# Design review: a minibinder for a bacterial aldo-keto reductase

The target is a bacterial aldo-keto reductase.

Target sequence: MAYGGAETSQAINTIHAAMDMGVTFLDTAEVYGPFDNEVLVGKAIKGFRDKVQIATKFGFRILPTGQGLERMAGVDSRPAHIRESVEGSLKRLNVETIDLLYQHRVDPAVPVEEVVGTMADLVKEGKIRHIGLSEVSAQTLRRACKVHPIAAVQTEYSLWSREPEGGILHTCRELGSALCHTARLAAAS

Starting binder sequence: MSLPRILRMADGSSVFRLNLESEGGRVRVTLENPSLAEPRRATVDAPVSVDPDEFRRSLKDAIREAR

Predicted complex (target, then binder):
């Protein structure tokens, strides 16, 4: 369901308040809503594009009908779908270039080298500026970096997913990728 | 029924999660800074008709609290 007029105004006001407080990096995703969060961000940044950097994510298959999370139908990072998702995100955000694009989740059917190769083509085309990966292993990151620099890795810490050492954090430092993480309680859905 | 809206914002090394809900003519904005060792969160709950400047001040206070 799309936001109502008053709700949309207050959501935009929230984003603007954050920008006023010094936040310049906005992280959204195609699946949030789905789609609605990108549309909201696009509305909020109209007239402010040069003040912010925008990150979004692709990689879930989203059914054309249904409500909210019911529309999620697994992962899909085939090259044609990546391009379709990016074109949709550019339109919803109303931008010519996405500053940072993440693969949201690994697609076991598509090697990360092929995914990153497609994303690198989008960099060359000027549709995205930087490449990120979300929820990937250190080994996957190493493979990806051989194809194109990976600017950022996003992961969620939890009490149950602690790495002893030398894992994704170490690999990010070694390869020059920024580690972006969020804390979550164990077993959170 | 509005869907949860998660909007992550970062200013360098920090990430904020935003959740906006609306129900019964009210909006509730929850801000969480999950990048801290002890996550901080703050909430603003107001009528959708709230004065925009008042709401913005409340939101800035909540962002400050969650940083």
């Amino acid at each position: 369901m799309a936001y109502g007029g008053a709700e949309t105004s207050q959501a935009i006001n929230t984003i603007h308040a954050a920008m006023d407080m010094g936040v310049t990096f906005l992280d959204t995703a195609e699946v949030y809503g789905p789609f609605d969060n990108e549309v909201l961000v696009g509305k909020a940044i109209k007239g402010f594009r040069d003040k912010v950097q925008i990150a979004t994510k692709f990689g879930f298959r989203i059914l054309p009908t249904g409500q909210g999370l019911e529309r999620m139908a697994g992962v899909d990072s085939r090259p044609a779908h990546i391009r379709e998702s990016v074109e949709g995100s550019l339109k919803r955000l109303n931008v010519e270039t996405i500053d940072l694009l993440y693969q949201h989740r690994v697609d076991p059917a598509v090697p990360v080298e092929e995914v990153v190769g497609t994303m690198a083509d989008l960099v060359k085309e000027g549709k995205i500026r930087h490449i990120g990966l979300s929820e990937v292993s250190a080994q996957t990151l190493r493979r990806a970096c051989k194809v194109h620099p990976i600017a950022a890795v996003q992961t969620e810490y939890s009490l149950w997913s602690r790495e002893p050492e030398g894992g994704i954090l170490h690999t990010c430092r070694e390869l020059g990728s920024a580690l972006c993480h969020t804390a979550r309680l164990a077993a959170a859905s | 029924m509005s869907l949860p809206r998660i909007l992550r914002m970062a200013d360098g090394s920090s990430v904020f999660r935003l959740n906006l809900e609306s129900e019964g003519g009210r909006v509730r904005v929850t801000l969480e800074n999950p990048s801290l060792a002890e996550p901080r969160r703050a909430t603003v709950d107001a009528p959708v008709s709230v004065d925009p400047d008042e709401f913005r001040r409340s939101l800035k206070d909540a962002i400050r609290e969650a940083r």

All structures and outcomes here are computed predictions, and none has been confirmed by experiment.

## Design 1: Ile63→Val

Given Ile63→Val, the binder is expected to fall far short of the starting design in binding the target. Ile63, on the binder's helix, rests against target Ala17, Ala18 and Met21. The valine variant yields no reliable model of the complex, so its contacts are unknown. Valine is one carbon smaller, and the starting interface may be too marginal to absorb a loss of hydrophobic packing. The starting sequence remains the working design.

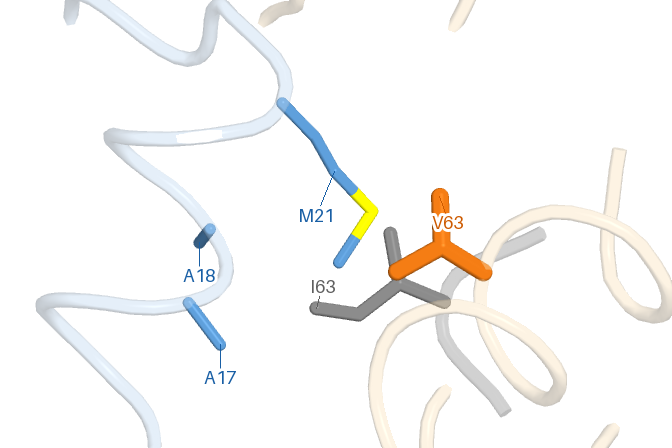
Ile63→Val, with the old side chain in gray, the new one in orange and target Ala17, Ala18 and Met21 in blue. These views use one predicted model apiece and draw its polar contacts as dashes; some don't hold up in repeat predictions, and the text doesn't count them.

## Design 2: Leu59→Val

Leu59→Val seems to help predicted binding greatly. Leucine at this binder helix position contacts target Thr14, while valine reaches both Thr14 and Ala17. Elsewhere, binder Val48 picks up target Glu7, and binder Val27 loses target Gln10. The shorter side chain plausibly lets the binder and target helices nest more closely. The mutation is carried forward in the working design.

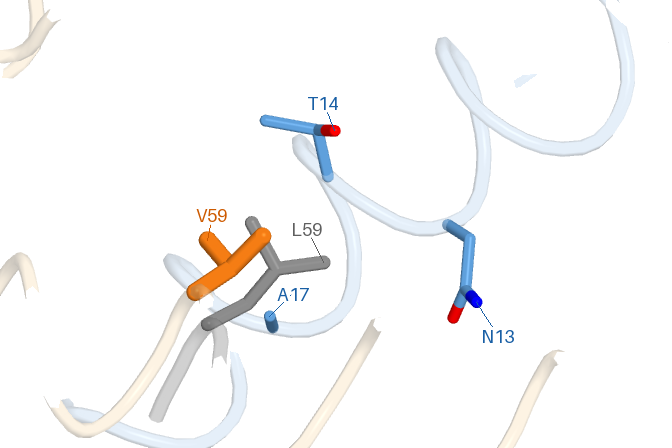
Leu59→Val beside target Asn13, Thr14 and Ala17.

## Design 3: Pro4→Phe

With Pro4→Phe, the binder is predicted to perform like the working design. Pro4, in the binder's first strand, has no consistent partner on the target. Phenylalanine lies against target Ile15, Asn37, Leu40 and Val41, and the binder shifts position. An aromatic ring suits this largely hydrophobic patch, so the contacts do not explain the lack of benefit. The mutation is set aside.

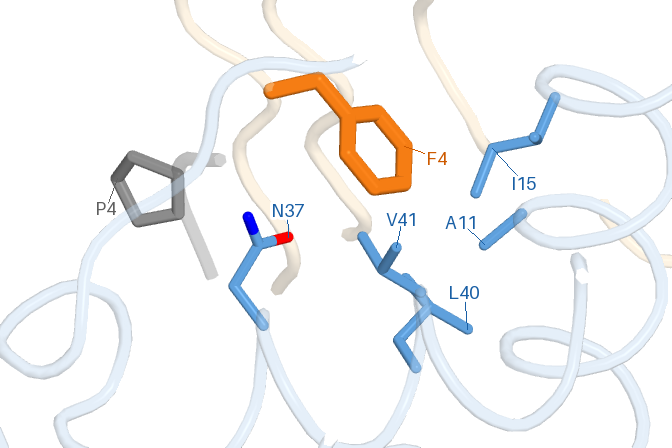
Pro4→Phe near target Ile15, Asn37, Leu40 and Val41, with the old binder overlaid on the new pose.

## Design 4: Arg5→Leu

Given Arg5→Leu, the variant is expected to surpass the working design in binding by a wide margin. Arginine at this first-strand position makes no lasting contact, whereas leucine settles against target Ile15 and Thr28. The binder repositions: its Leu3 meets target Asn37, and its Pro4 touches target Tyr32 and forms a backbone hydrogen bond to Asn37. Binder Val59 loses target Thr14. Replacing a flexible, charged side chain with one that is easily buried probably helps seat the strand. Leu5 joins Val59 in the working design.

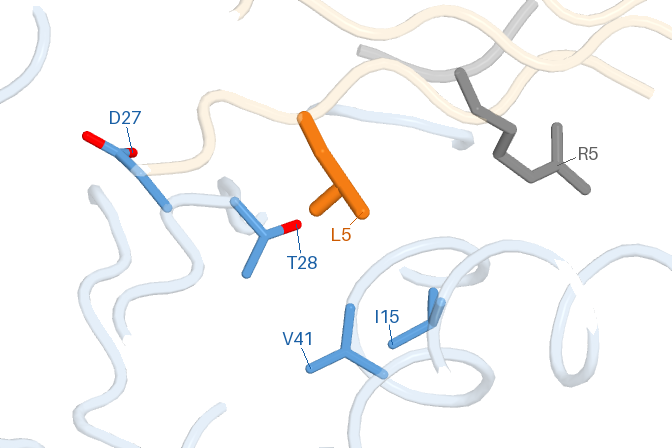
Arg5→Leu near target Ile15, Asp27, Thr28 and Val41, with the old binder overlaid on the new pose.

## Design 5: Arg41→Val

Arg41→Val seems not to matter for predicted binding. Neither residue engages the target from this position in the binder's fourth strand, which may be why the swap is tolerated. Binder Arg17 gains a hydrogen bond to the backbone of target Thr182, without evident benefit. The working design keeps Arg41.

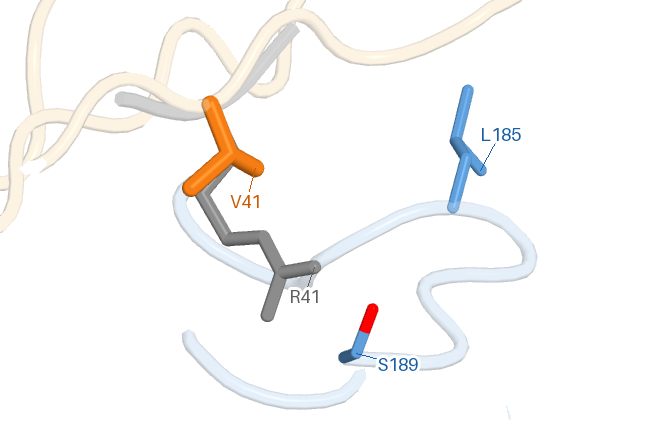
Arg41→Val, shown with target Leu185 and Ser189.

## Design 6: Leu5→His/Ala37→Trp

With Leu5→His/Ala37→Trp, the binder is predicted to underperform the working design. Histidine touches and hydrogen-bonds to target Asn37 but gives up leucine's packing against target Ile15 and Thr28. Binder loop position 37 has no regular contact as alanine or tryptophan, and binder Val27 regains target Gln10. Lost hydrophobic packing is the likelier cause, although an effect of the tryptophan cannot be excluded. Neither mutation is kept.

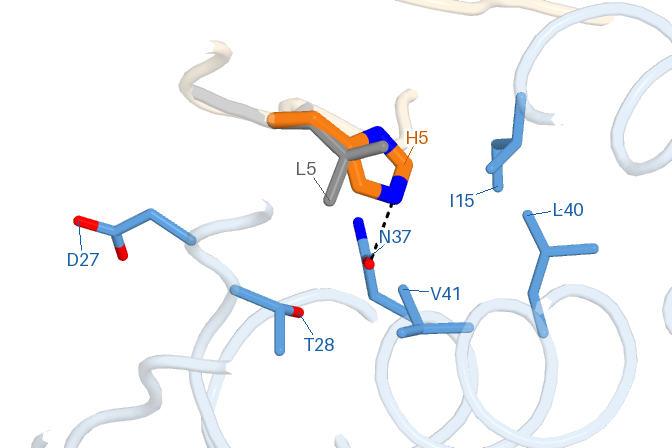
Leu5→His among target Ile15, Asp27, Thr28, Asn37, Leu40 and Val41.

## Design 7: Glu32→His/Val50→Ile

Given Glu32→His/Val50→Ile, the variant is expected to equal the working design in binding. Position 32, in the binder's third strand, stays unengaged. Binder loop residue 50 hydrogen-bonds to target Gln10 through its backbone, which isoleucine supplies just as valine does. Binder Phe55 adds a contact with target Asn13, but the working design is unchanged.

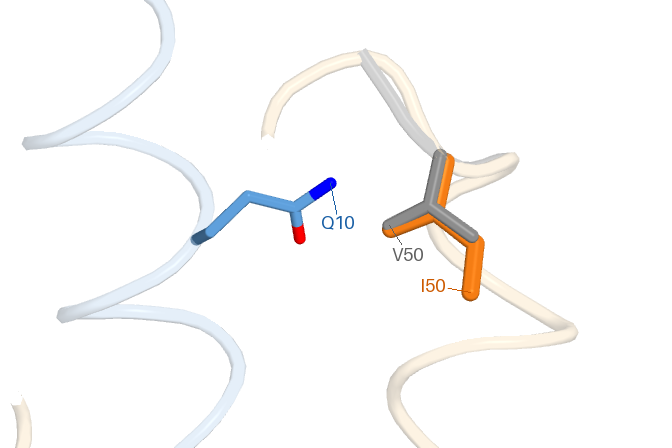
Val50→Ile next to target Gln10.

## Design 8: Ser22→Ala/Val50→Ile

Ser22→Ala/Val50→Ile appears to leave modelled binding about where it was. Alanine, in the binder's second strand, sits against target Glu7 as serine does, suggesting that the hydroxyl is dispensable in this setting. Binder Ile50 again preserves the backbone bond to target Gln10, and binder Val59 recovers target Thr14. Both mutations are left out.

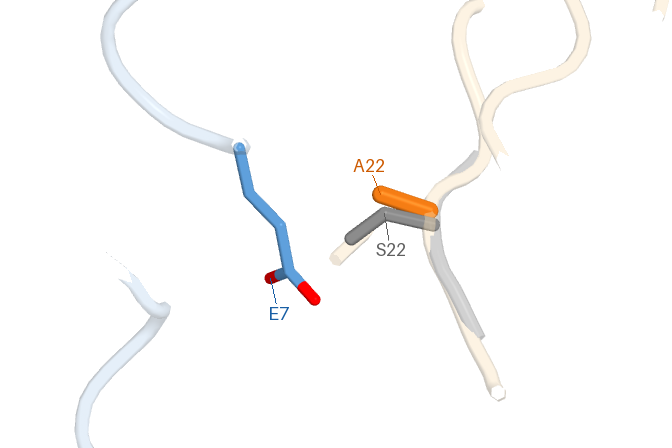
Ser22→Ala beside target Glu7.

## Design 9: Arg8→Lys

With Arg8→Lys, the binder is predicted to perform on a par with the working design. Either residue, in the binder's first strand, leans on target Phe25 and forms main-chain hydrogen bonds with the backbone of target Thr24 and Phe25. Such strand pairing needs no guanidinium group, and lysine's long aliphatic stem presumably packs much like arginine's. Arg8 stays.

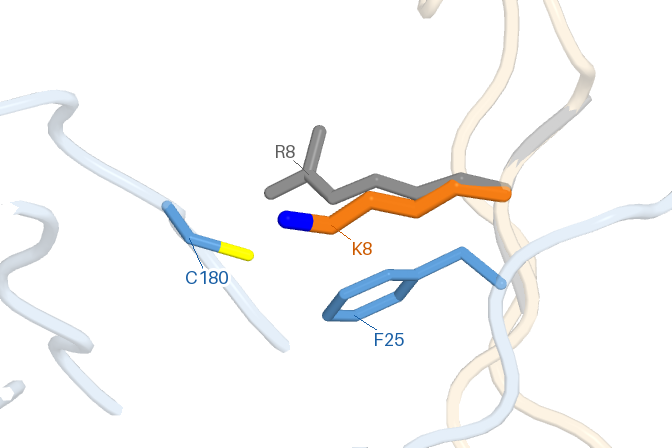
Arg8→Lys with target Phe25 and Cys180.

## Design 10: Ser35→Asn/Arg41→Pro

Given Ser35→Asn/Arg41→Pro, binding is expected to match that of the working design. In a binder loop, Asn35 grazes target His181, where serine has no persistent contact. Binder position 41 remains out of the interface even as proline, which often disrupts strands. Binder Met9 gains target Met21, while binder Arg17 touches target Leu185 and hydrogen-bonds to the backbone of target Ala183. These additions bring no net advantage, and neither mutation is retained.

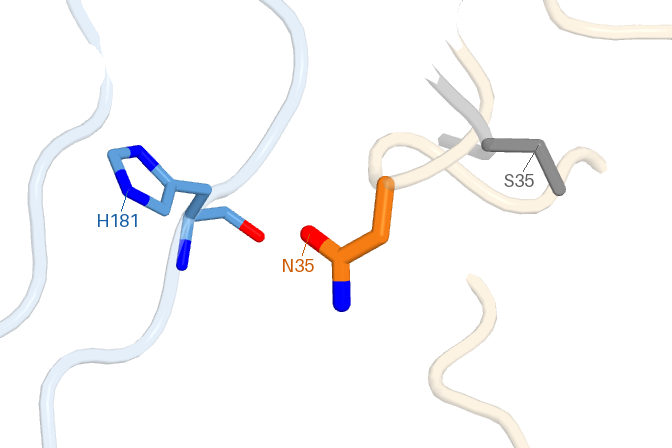
Ser35→Asn near target His181.

## Design 11: Val15→Thr

Val15→Thr seems to make little difference to computed binding. From the binder's second strand, valine only brushes target His181, and threonine only brushes target Cys180. The side chains are similar in shape, and so peripheral a site probably buries too little for the added hydroxyl to matter. The working design keeps Val15.

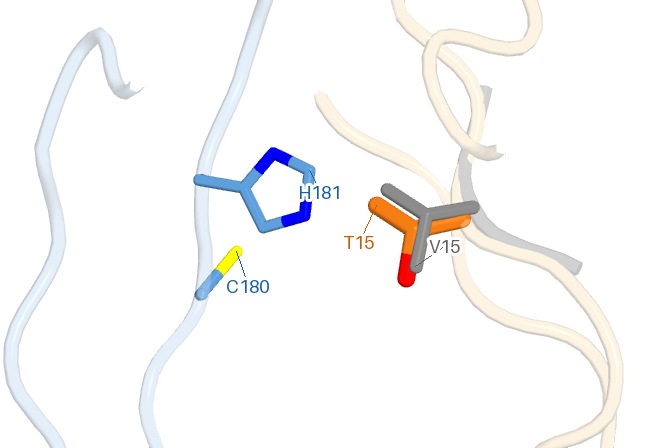
Val15→Thr alongside target Cys180 and His181.

## Design 12: Ala37→Arg/Ile63→Val

With Ala37→Arg/Ile63→Val, the binder is predicted to do about as well as the working design. Binder loop position 37 still finds no partner. Val63 holds target Met21 but loses isoleucine's contact with target Ala18, while binder Val59 regains target Thr14.

The same valine is very costly in design 1. An interface that now includes binder Leu5 and Val59 may tolerate the smaller side chain, though compensation by Arg37 is not ruled out. Neither mutation is carried forward.

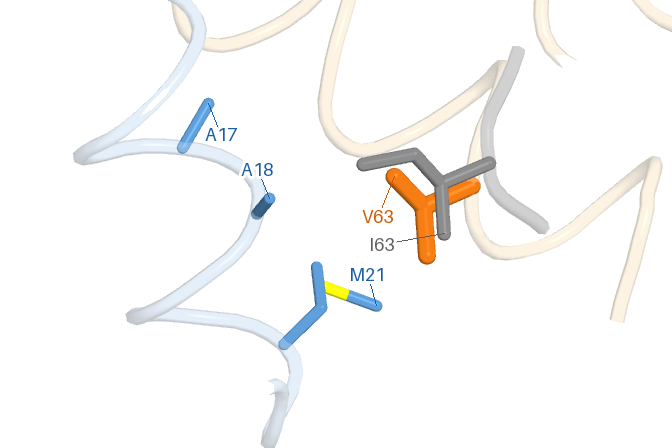
Ile63→Val facing target Ala17, Ala18 and Met21.

## Design 13: Glu32→Gln

Given Glu32→Gln, the variant is expected to bind much like the working design. Glutamate in the binder's third strand has no stable contact, while its neutral counterpart reaches target Leu185. As histidine here also accompanies an unchanged outcome, the position probably contributes little. Glu32 is retained.

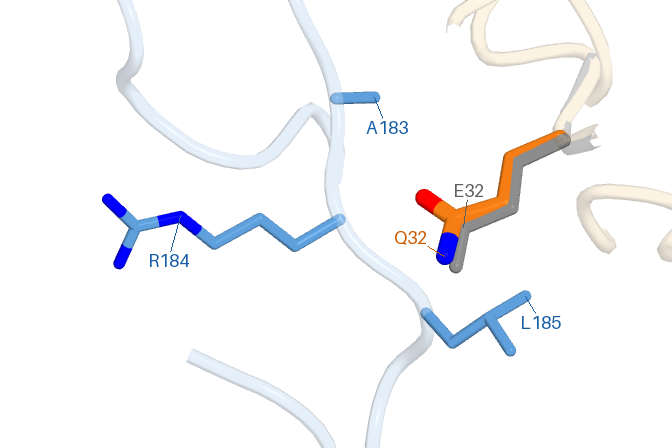
Glu32→Gln near target Ala183, Arg184 and Leu185.

## Design 14: Pro4→Phe/Pro34→Ile

Pro4→Phe/Pro34→Ile seems to help predicted binding. Phe4 keeps proline's contact with target Tyr32 and its backbone hydrogen bond to target Asn37. In a binder loop, Ile34 rests on target Thr182, whereas proline meets target Ala183. Binder Leu5 also extends its packing to target Val41.

The gain could come from aromatic packing against Tyr32, a better loop fit, or both. Phe4 alone is neutral in design 3, but it has a different background and different contacts there, so neither mutation can take the credit. Both enter the working design.

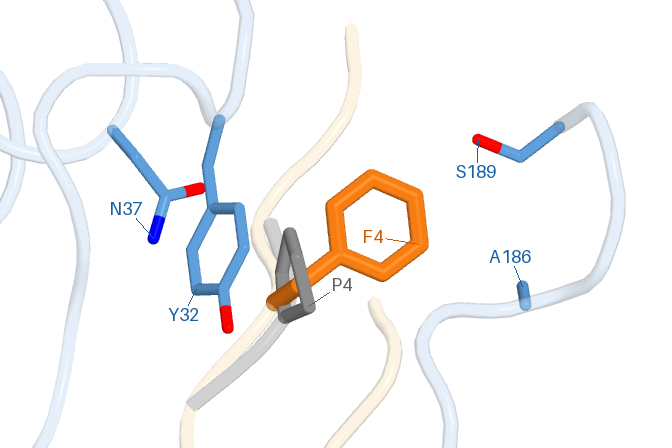
Pro4→Phe with target Tyr32, Asn37, Ala186 and Ser189.

## Design 15: Asn19→Arg

With Asn19→Arg, the binder is predicted to perform like the working design. Neither side chain makes sustained contact from this position in the binder's second strand, so the extra length and charge apparently find nothing to engage. Asn19 stays.

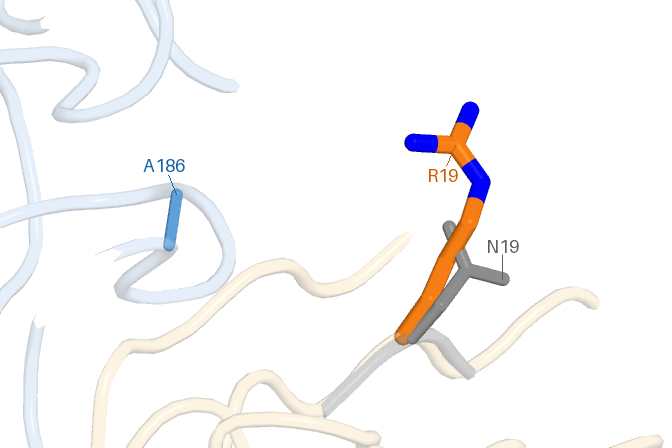
Asn19→Arg, shown with target Ala186.

## The final design

The best overall is design 14, which carries Pro4→Phe/Arg5→Leu/Pro34→Ile/Leu59→Val. It is predicted to bind far better than the starting design, and its interface is modelled with confidence.

Final binder sequence: MSLFLILRMADGSSVFRLNLESEGGRVRVTLENISLAEPRRATVDAPVSVDPDEFRRSVKDAIREAR

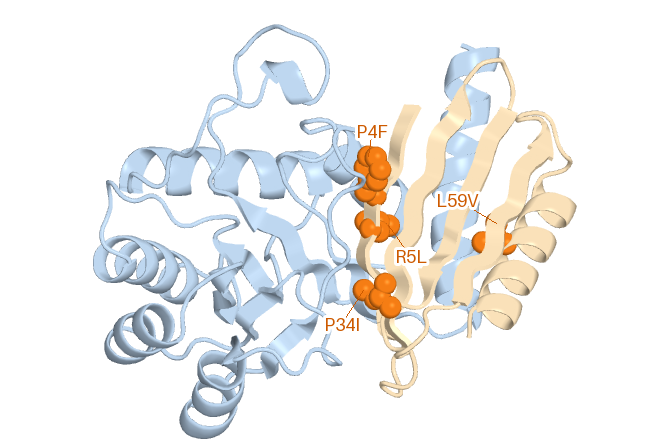
The whole final complex, with the target in pale blue, the binder in pale orange and side chains that differ from the start as orange spheres.

## What this target wants from a binder

The predictions favor a first strand that pairs with the target's backbone and carries hydrophobic side chains. Binder Ile6, Arg8 and the adjoining loop residue Ala10 make main-chain hydrogen bonds along target Gly22 to Asp27, and lysine serves equally at position 8. Binder position 5 does best with leucine against target Ile15, Thr28 and Val41. Binder Phe4 and Ile34, on target Tyr32 and Thr182, are supported as a pair.

On the binder's helix, the predictions favor compact valine at 59 against target Thr14 and Ala17, with isoleucine the safer choice at 63 against target Ala18 and Met21. Binder Arg56 and Lys60 form salt bridges with target Asp20, which suggests keeping them positive, although neither is varied here.

The choices to avoid are arginine and probably histidine at binder position 5, leucine at 59, and valine at 63 when the rest of the interface is marginal. The substitutions tried at binder positions 15, 19, 22, 32, 35, 37, 41 and 50 bring no predicted gain, even where new contacts appear.